# Mutating a minibinder against a VOC family protein

The target is a VOC family protein from Bacillaceae.

Target sequence: MVLQRLSLVTIGCYDLPLLRKFYNNLGWEETDHGYVDYAIFKTAGVLLSLYSVEKLARDTGLEIMKPNTFFKGVTFSINVDKPIQVDETIEVVRGLGGNIIIEPNEPTGSFRSSTFADPENNIWEVAYNPDSTFDERGAMLTI

Starting binder: GKTYTVSYYYITVKNKDGDKDDYYVIVVLEDDDGDIEVSVVQKIKNVDAGKKNLYKDFDSLDDAIAWVKSQ

This is the structural model for those sequences.
């Protein structure tokens, strides 16, 4: 059996200082184990790291895509405890000059959600689902 | 399912030196049971790493407004 773990996700950055500043400005704190060219954030149960997209591709032996505005095929989600936290998060992102893709709304039932992009078009949903449960770290157990 | 009515109040105040503007938004969310949540979000400009107090909860819109004007 392969261990069923997602331990770390790496975002390949074209401009790592730019992305690093964006995530710091969300109020997220880096771990003590980062470098000038490698940033690590501790989230609830998964590490999120920022690394040069060129170096990351070189480690795989693959070529990078040029910077573009196409959907990359991956989204991330910040699932929150209260519906107002969707709006709070989006107002923080808006104040930073971030790109709000979908304004806060109620897509179905008692849900509240919104979508933003970081400066390199990595897509984040911010979502409240009243039926979701989380452990004491804030890691999602049920959706 | 619940529905929400959400209102946004954008407030600009002069800093204590009077030479720049501080920007706040007050979010008021009311559900269909009549329960409300009120939060003030400080819009971040040129934030240093580790800045705290990006938002603050209040019991009412009036309390949030008073707090913003006291900053």
């Amino acid at each position: 059996m392969v261990l069923q773990r997602l331990s770390l996700v790496t975002i390949g950055c074209y401009d790592l200082p730019l992305l690093r500043k964006f995530y710091n400005n969300l109020g997220w704190e880096e771990t003590d184990h980062g470098y000038v060219d490698y940033a690590i954030f501790k989230t609830a149960g998964v590490l999120l790291s920022l690394y040069s997209v060129e170096k990351l591709a070189r480690d795989t032996g693959l070529e990078i895509m040029k910077p573009n505005t196409f959907f990359k095929g991956v989204t991330f989600s910040i699932n929150v405890d209260k519906p107002i936290q969707v709006d709070e998060t989006i107002e923080v992102v808006r104040g930073l000059g971030g790109n709000i893709i979908i304004e806060p709304n109620e897509p179905t039932g008692s849900f509240r959600s919104s979508t933003f992009a970081d400066p390199e078009n990595n897509i984040w949903e911010v979502a409240y689902n009243p039926d979701s449960t989380f452990d004491e770290r804030g890691a999602m157990l049920t959706i | 399912g619940k529905t929400y009515t959400v209102s946004y109040y954008y407030i600009t105040v002069k800093n204590k030196d009077g030479d720049k503007d501080d920007y706040y938004v007050i979010v008021v969310l009311e559900d269909d049971d009549g329960d409300i949540e009120v939060s003030v979000v400080q819009k971040i400009k040129n934030v240093d790493a580790g800045k705290k107090n990006l938002y603050k909860d209040f019991d009412s819109l009036d309390d949030a407004i008073a707090w913003v004007k006291s900053q």

All structures and binding outcomes here are computed predictions, not experimental measurements.

Round 1. The binder receives Tyr4His/Tyr10Asn/Asp57Gln. On its first strand, Tyr4 rests against target Pro83 and Glu106, and Tyr10 grazes Glu91; Asp57, on the fourth, pairs with target Lys82. When these mutations are introduced, the predicted complex is about as tight as before. His4 keeps that packing, while Gln57 trades the salt bridge for a hydrogen bond to target Glu88. Gains and losses may cancel, and the starting design remains the baseline.

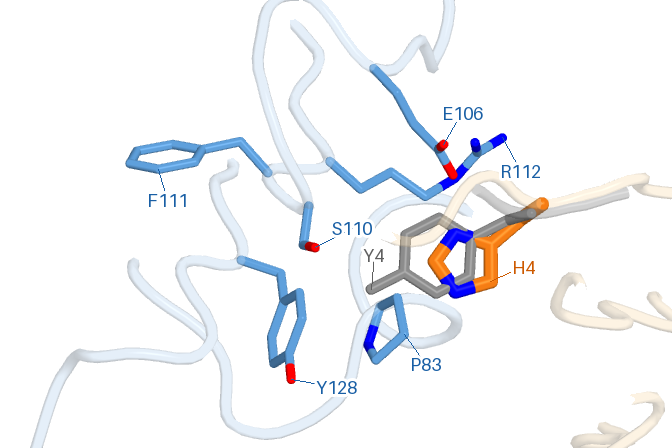
Tyr4His near target Pro83 and Glu106, with the old side chain gray, the new orange and target residues blue. Only one of the repeated predictions is pictured each time, with dashes for its possible hydrogen bonds; the text goes by what most predictions agree on, which may be fewer bonds.

Round 2. Tyr4Leu/Tyr10Gln/Val27His changes both tyrosines and a second-strand valine touching target Ile84 and Asp87. What this variant does to predicted binding is reduce it sharply. No reliable pose emerges. Histidine may be too bulky and polar beside Ile84, though its effect is not isolated.

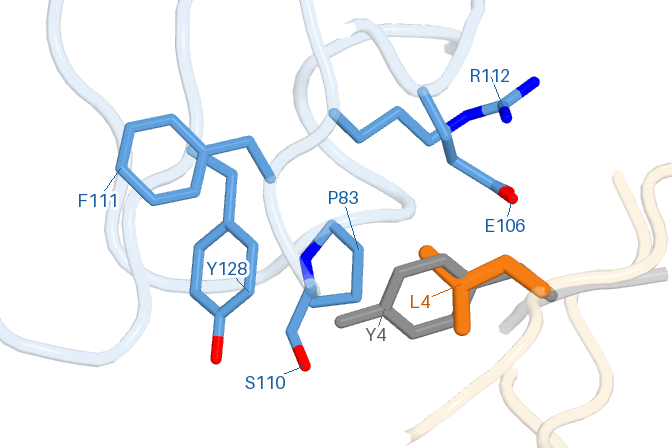
Tyr4Leu overlaid on the baseline pose, near target Pro83 and Glu106.

Round 3. Tyr4His/Leu29Asn replaces two residues that cover target Pro83; Leu29, on the second strand, also meets Ile84. Against the baseline, the prediction is far worse, with no dependable pose. Since His4 was tolerated in round 1, suspicion falls on Asn29, a polar amide facing a hydrophobic patch.

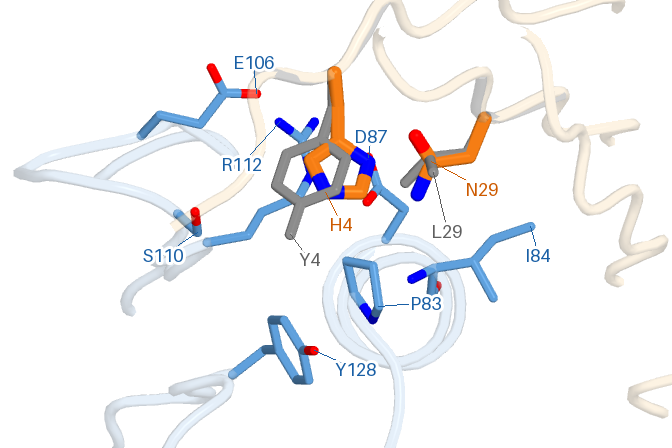
Tyr4His/Leu29Asn overlaid on the baseline pose, near target Pro83 and Ile84.

Round 4. Val6Arg/Val38Ala/Ile44Val alters a first-strand contact with target Arg112, a marginal one with Ile84 and a loop contact with Leu96, respectively. For this variant, predicted affinity falls steeply. Its placement is uncertain, but repulsion between the new arginine and Arg112 is a plausible cause.

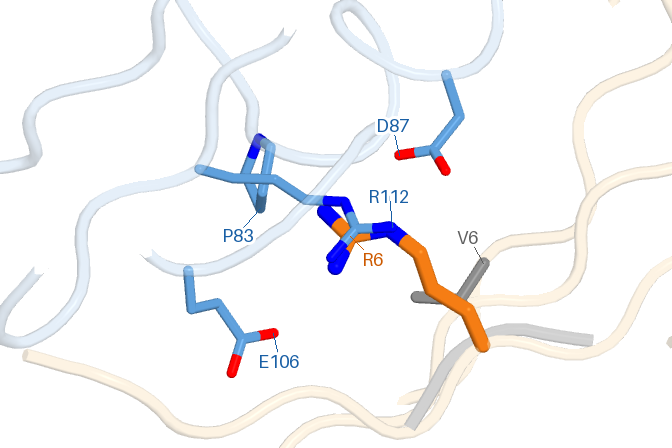
Val6Arg overlaid on the baseline pose, near target Asp87 and Arg112.

Round 5. Tyr8Met/Ile44Val shortens the same loop residue and replaces a first-strand tyrosine hydrogen-bonded to target Asp87 and Arg112. The modelled grip loosens greatly, and no convincing complex forms. Methionine cannot reproduce the hydroxyl's bonds, although Val44, shared with round 4, could also be responsible.

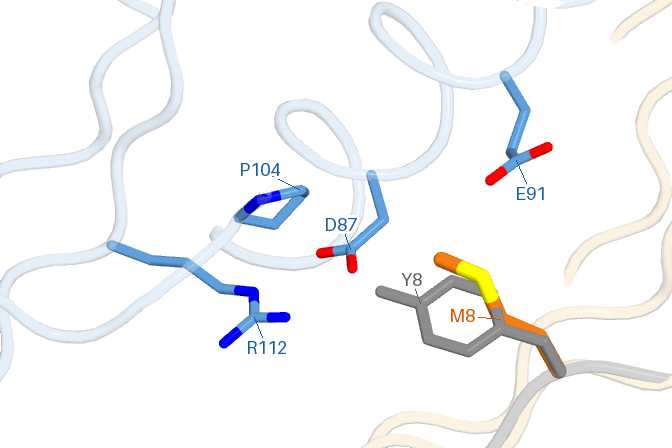
Tyr8Met overlaid on the baseline pose, near target Asp87 and Arg112.

Round 6. Next comes Lys2Asp/Lys43Tyr/Tyr55Arg. Lys2 makes a backbone hydrogen bond with target Ser110. Lys43, on the third strand, pairs with target Glu91 but lies near positive Arg94, and Tyr55, on the fourth, leans on target Glu88. With these mutations, the predicted complex is tighter. Arg55 adds a salt bridge to Glu88, Tyr43 keeps a contact with target Gly95, and the backbone of Asp2 bonds to target Glu106. The new charge pair and relief from Arg94 may both help. This variant becomes the baseline.

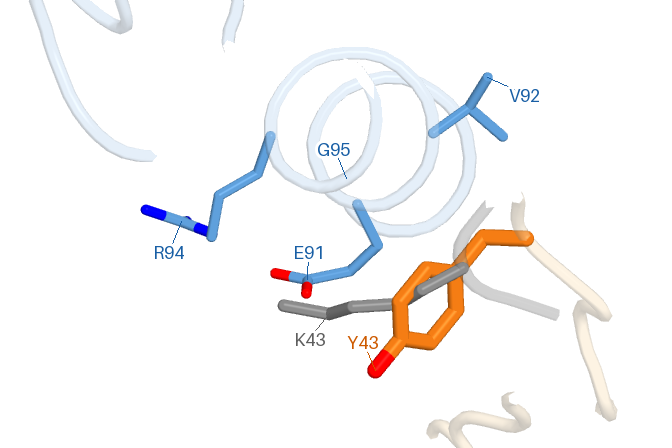
Lys43Tyr near target Glu91, Arg94 and Gly95.

Round 7. Tyr8Ser/Asp35Lys/Asn46Phe changes the partner of target Asp87, a residue without steady contacts, and a loop residue backbone-bonded to target Gly95. The predicted effect is to reduce binding. The pose shifts, Ser8 bonds to target Glu91, and the binder's N-terminus loses its bonds to target Glu106. Serine is probably too short to reach Asp87.

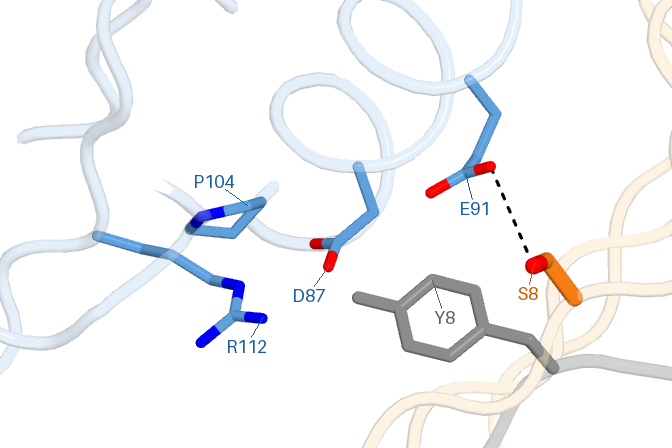
Tyr8Ser near target Asp87 and Glu91.

Round 8. Asp2Lys/Tyr43Ile restores the original lysine where Asp2 bonds to target Glu106, and replaces the ring lying on target Gly95. Compared with the baseline, computed binding is better. Ile43 touches both Gly95 and Leu96, Lys2 rests on target Ser110, and binder Val41 gains target Val92. A branched hydrophobic side chain seems to suit this end of the target helix, though Lys2 may share the credit. Both mutations carry forward into the new baseline.

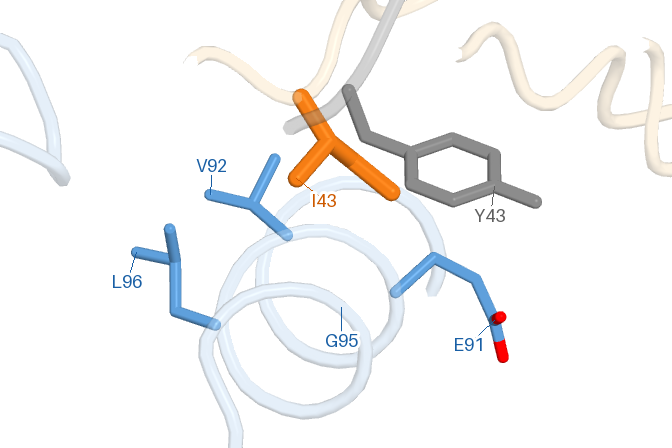
Tyr43Ile near target Gly95 and Leu96.

Round 9. Tyr8Arg/Leu29Glu/Asn46His replaces residues contacting target Asp87 and Glu91, Pro83 and Ile84, and Lys21, respectively. Predicted affinity drops far below the baseline, and no pose is trustworthy. As with Asn29, a polar group against the hydrophobic patch is a likely liability, here with a charge to bury.

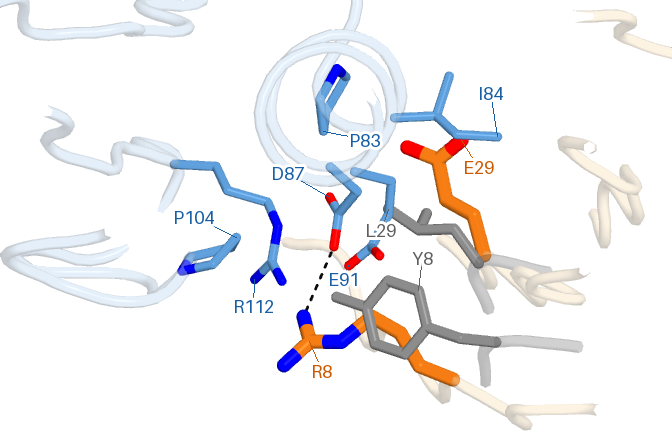
Tyr8Arg/Leu29Glu near target Pro83, Ile84 and Asp87.

Round 10. Tyr4Leu/Ile43Leu/Arg55Asn alters the ring now spanning target Pro83, Glu106 and Arg112, the contact with Gly95 and Leu96, and the bridge to Glu88. The predicted grip loosens markedly. Leu4 misses Arg112, Leu43 moves onto Glu91, and Asn55 offers Glu88 only a hydrogen bond. Any of these could contribute; the shift at 43 suggests that shape matters alongside hydrophobicity.

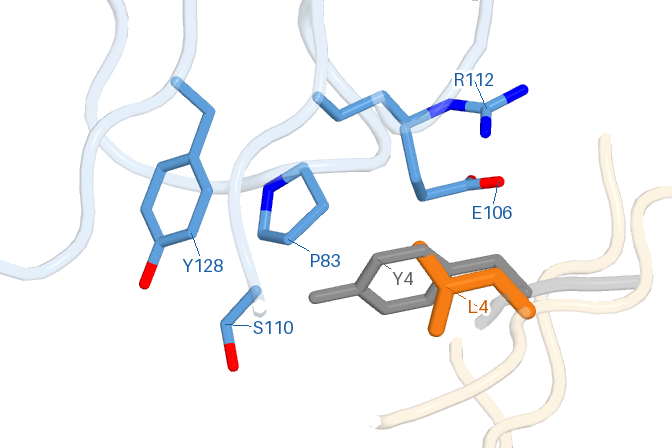
Tyr4Leu near target Pro83, Glu106 and Arg112.

Round 11. Tyr4His/Ile43Ala/Lys52Asn revisits two of those sites and changes a loop lysine paired with target Glu29. When it is introduced, the modelled complex is much weaker. His4 hydrogen-bonds to target Glu106, but Ala43 scarcely reaches Gly95 and Asn52 has no stable partner. Given round 1, the lost packing and salt bridge are likelier causes than the histidine.

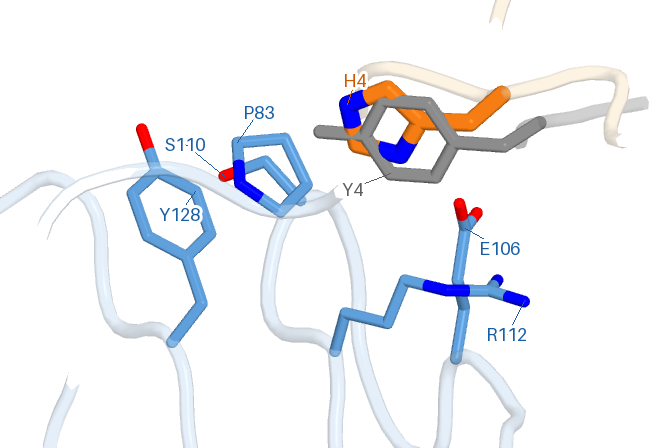
Tyr4His near target Pro83 and Glu106.

Round 12. Tyr8Phe/Ile43Phe/Ile44Ala removes the hydroxyl bonded to target Asp87, enlarges the residue on Gly95 and Leu96, and trims a neighbor that brushes Asn25 and Leu96. This is predicted to cut binding severely, leaving no credible pose. The missing hydroxyl may matter, but the other two mutations cloud that reading.

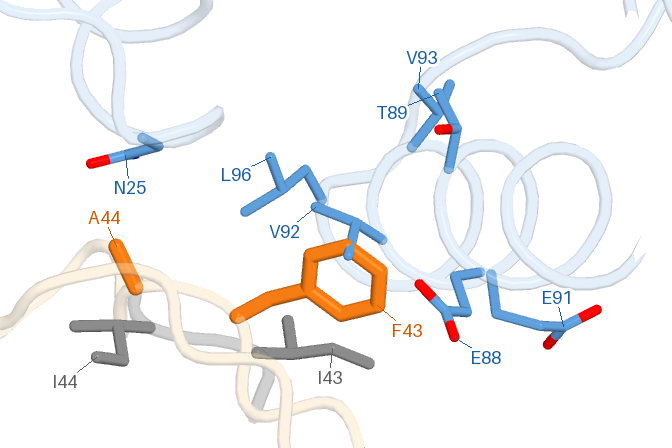
Ile43Phe/Ile44Ala overlaid on the baseline pose, near target Val92 and Leu96.

Round 13. Val27Ala/Asn53Ser shrinks the valine on target Ile84 and a loop asparagine that hydrogen-bonds to the backbone of target Asn25 and Leu26. Beside the baseline, the computed result is far worse. Ala27 still touches Ile84 and Ser53 makes a backbone bond with Asn25, but the Leu26 bond disappears, as does binder Ile43's contact with target Leu96. Shorter side chains probably fill both sites less well.

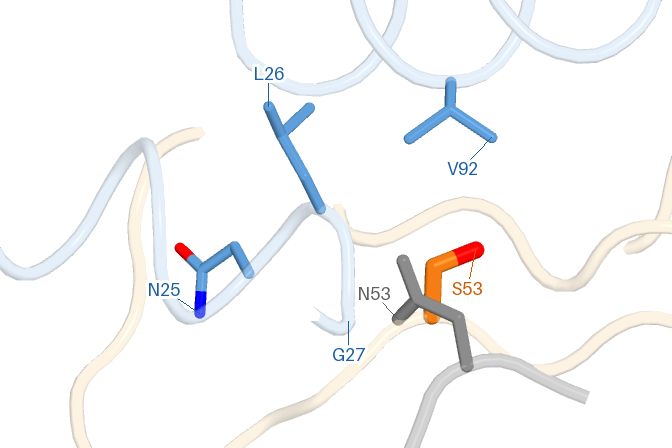
Asn53Ser near target Asn25, Leu26 and Gly27.

Round 14. Tyr8Leu/Glu37Leu/Lys45Arg changes the partner of target Asp87, a third-strand residue against Ile84, and a loop residue backbone-bonded to Asn25. Expected affinity falls a long way. The binder docks differently, with Leu8 on target Glu88 and Val92, and Arg45 paired with Glu106 but close to Arg112. Losing the tyrosine's hydrogen bond may help unseat the original pose.

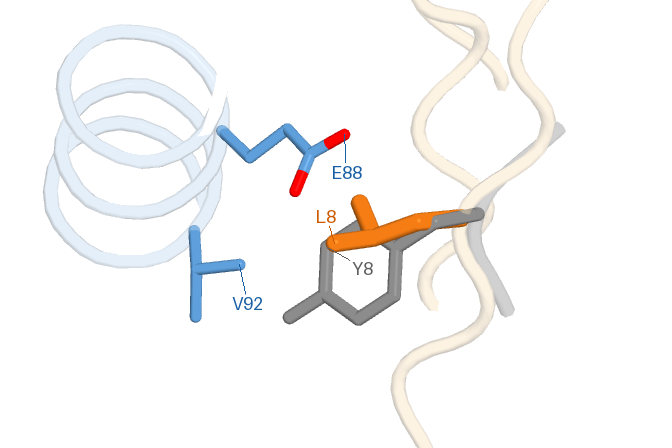
Tyr8Leu near target Glu88 and Val92, with the old binder overlaid on the new pose.

Round 15. Thr12Arg/Ile43Lys alters a first-strand residue with no lasting target contact and returns lysine to the site on target Gly95 and Leu96. The computed grip loosens drastically, with no well-defined pose. Lysine presumably sacrifices packing and brings charge back near target Arg94. The starting design docked with Lys43, however, so Arg12 may also contribute.

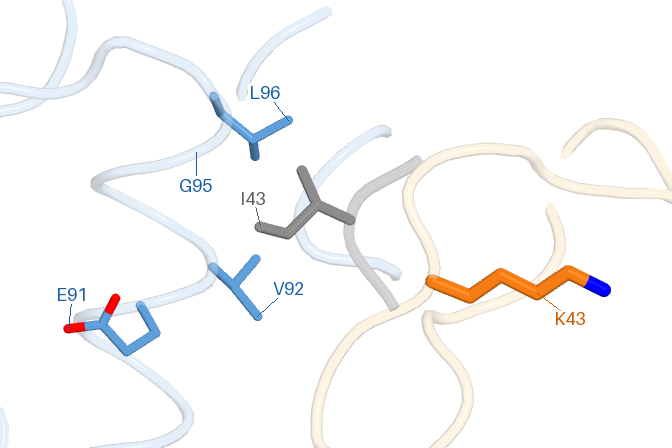
Ile43Lys overlaid on the baseline pose, near target Gly95 and Leu96.

Round 16. Tyr8Asn/Tyr10His/Val41Ile replaces the tyrosines now hydrogen-bonded to target Asp87 and Glu91, respectively, and enlarges a third-strand valine on Glu88 and Val92. With these changes, the predicted complex is weaker. Asn8 bonds to Glu91, His10 hardly reaches it, and Ile41 leaves Val92. Like serine, asparagine seems to substitute only partly for Tyr8.

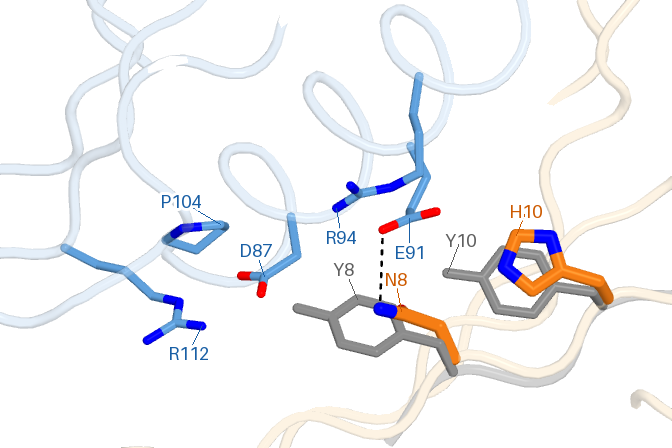
Tyr8Asn/Tyr10His near target Asp87 and Glu91.

Round 17. Asn46Val/Arg55Asn changes the residues that hydrogen-bond to target Lys21 and pair with Glu88. The modelled effect on binding is a large reduction. Val46 finds no steady partner, Asn55 only skims Glu88, and packing on target Val92 and Leu96 is lost. Together with round 10, this suggests that position 55 benefits from a long, positive side chain.

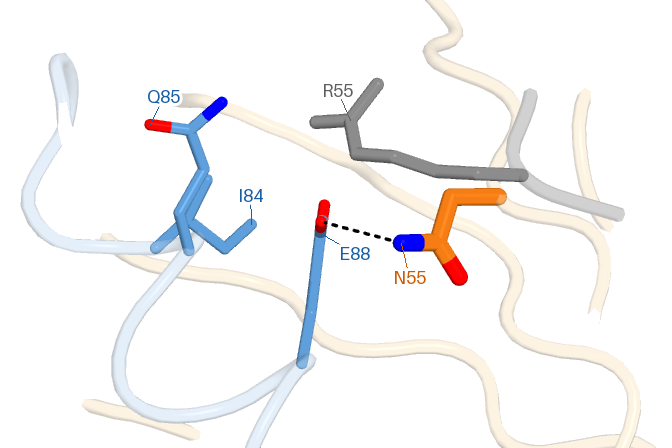
Arg55Asn near target Ile84, Gln85 and Glu88.

The best design is the baseline from round 8. It differs from the start only by Lys43Ile/Tyr55Arg, and is predicted to bind far better, with a confidently modelled interface.

Final binder: GKTYTVSYYYITVKNKDGDKDDYYVIVVLEDDDGDIEVSVVQIIKNVDAGKKNLRKDFDSLDDAIAWVKSQ

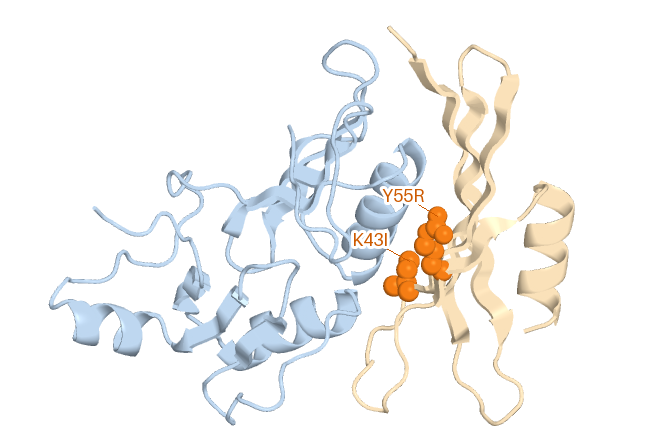
The final complex, with the target pale blue, the binder pale orange and side chains that differ from the start as orange spheres.

The predictions favor a binder that lays its strands along the target helix from Pro83 to Leu96, though mutations always came in groups, so individual preferences are inferred. Hydrophobic Val27 and Leu29 cover the target's Pro83/Ile84 patch, while Val41 and Ile43 cover Val92, Gly95 and Leu96. Tyr4 packs on target Pro83, Glu106 and Arg112, where histidine may also serve. The helix's acidic residues favor long polar partners: binder Tyr8 for Asp87, Tyr10 for Glu91 and Arg55 for Glu88. In the binder's loop, Asn46, Lys52 and Asn53 add polar contacts with target Lys21, Glu29 and the Asn25/Leu26 backbone.

The predictions disfavor polar residues at binder positions 27 and 29, positive charge at 6 or 43 near the target's arginines, and shorter side chains at 52, 53 and 55. Every variant that replaces Tyr8 or Ile43 is also predicted to bind less well.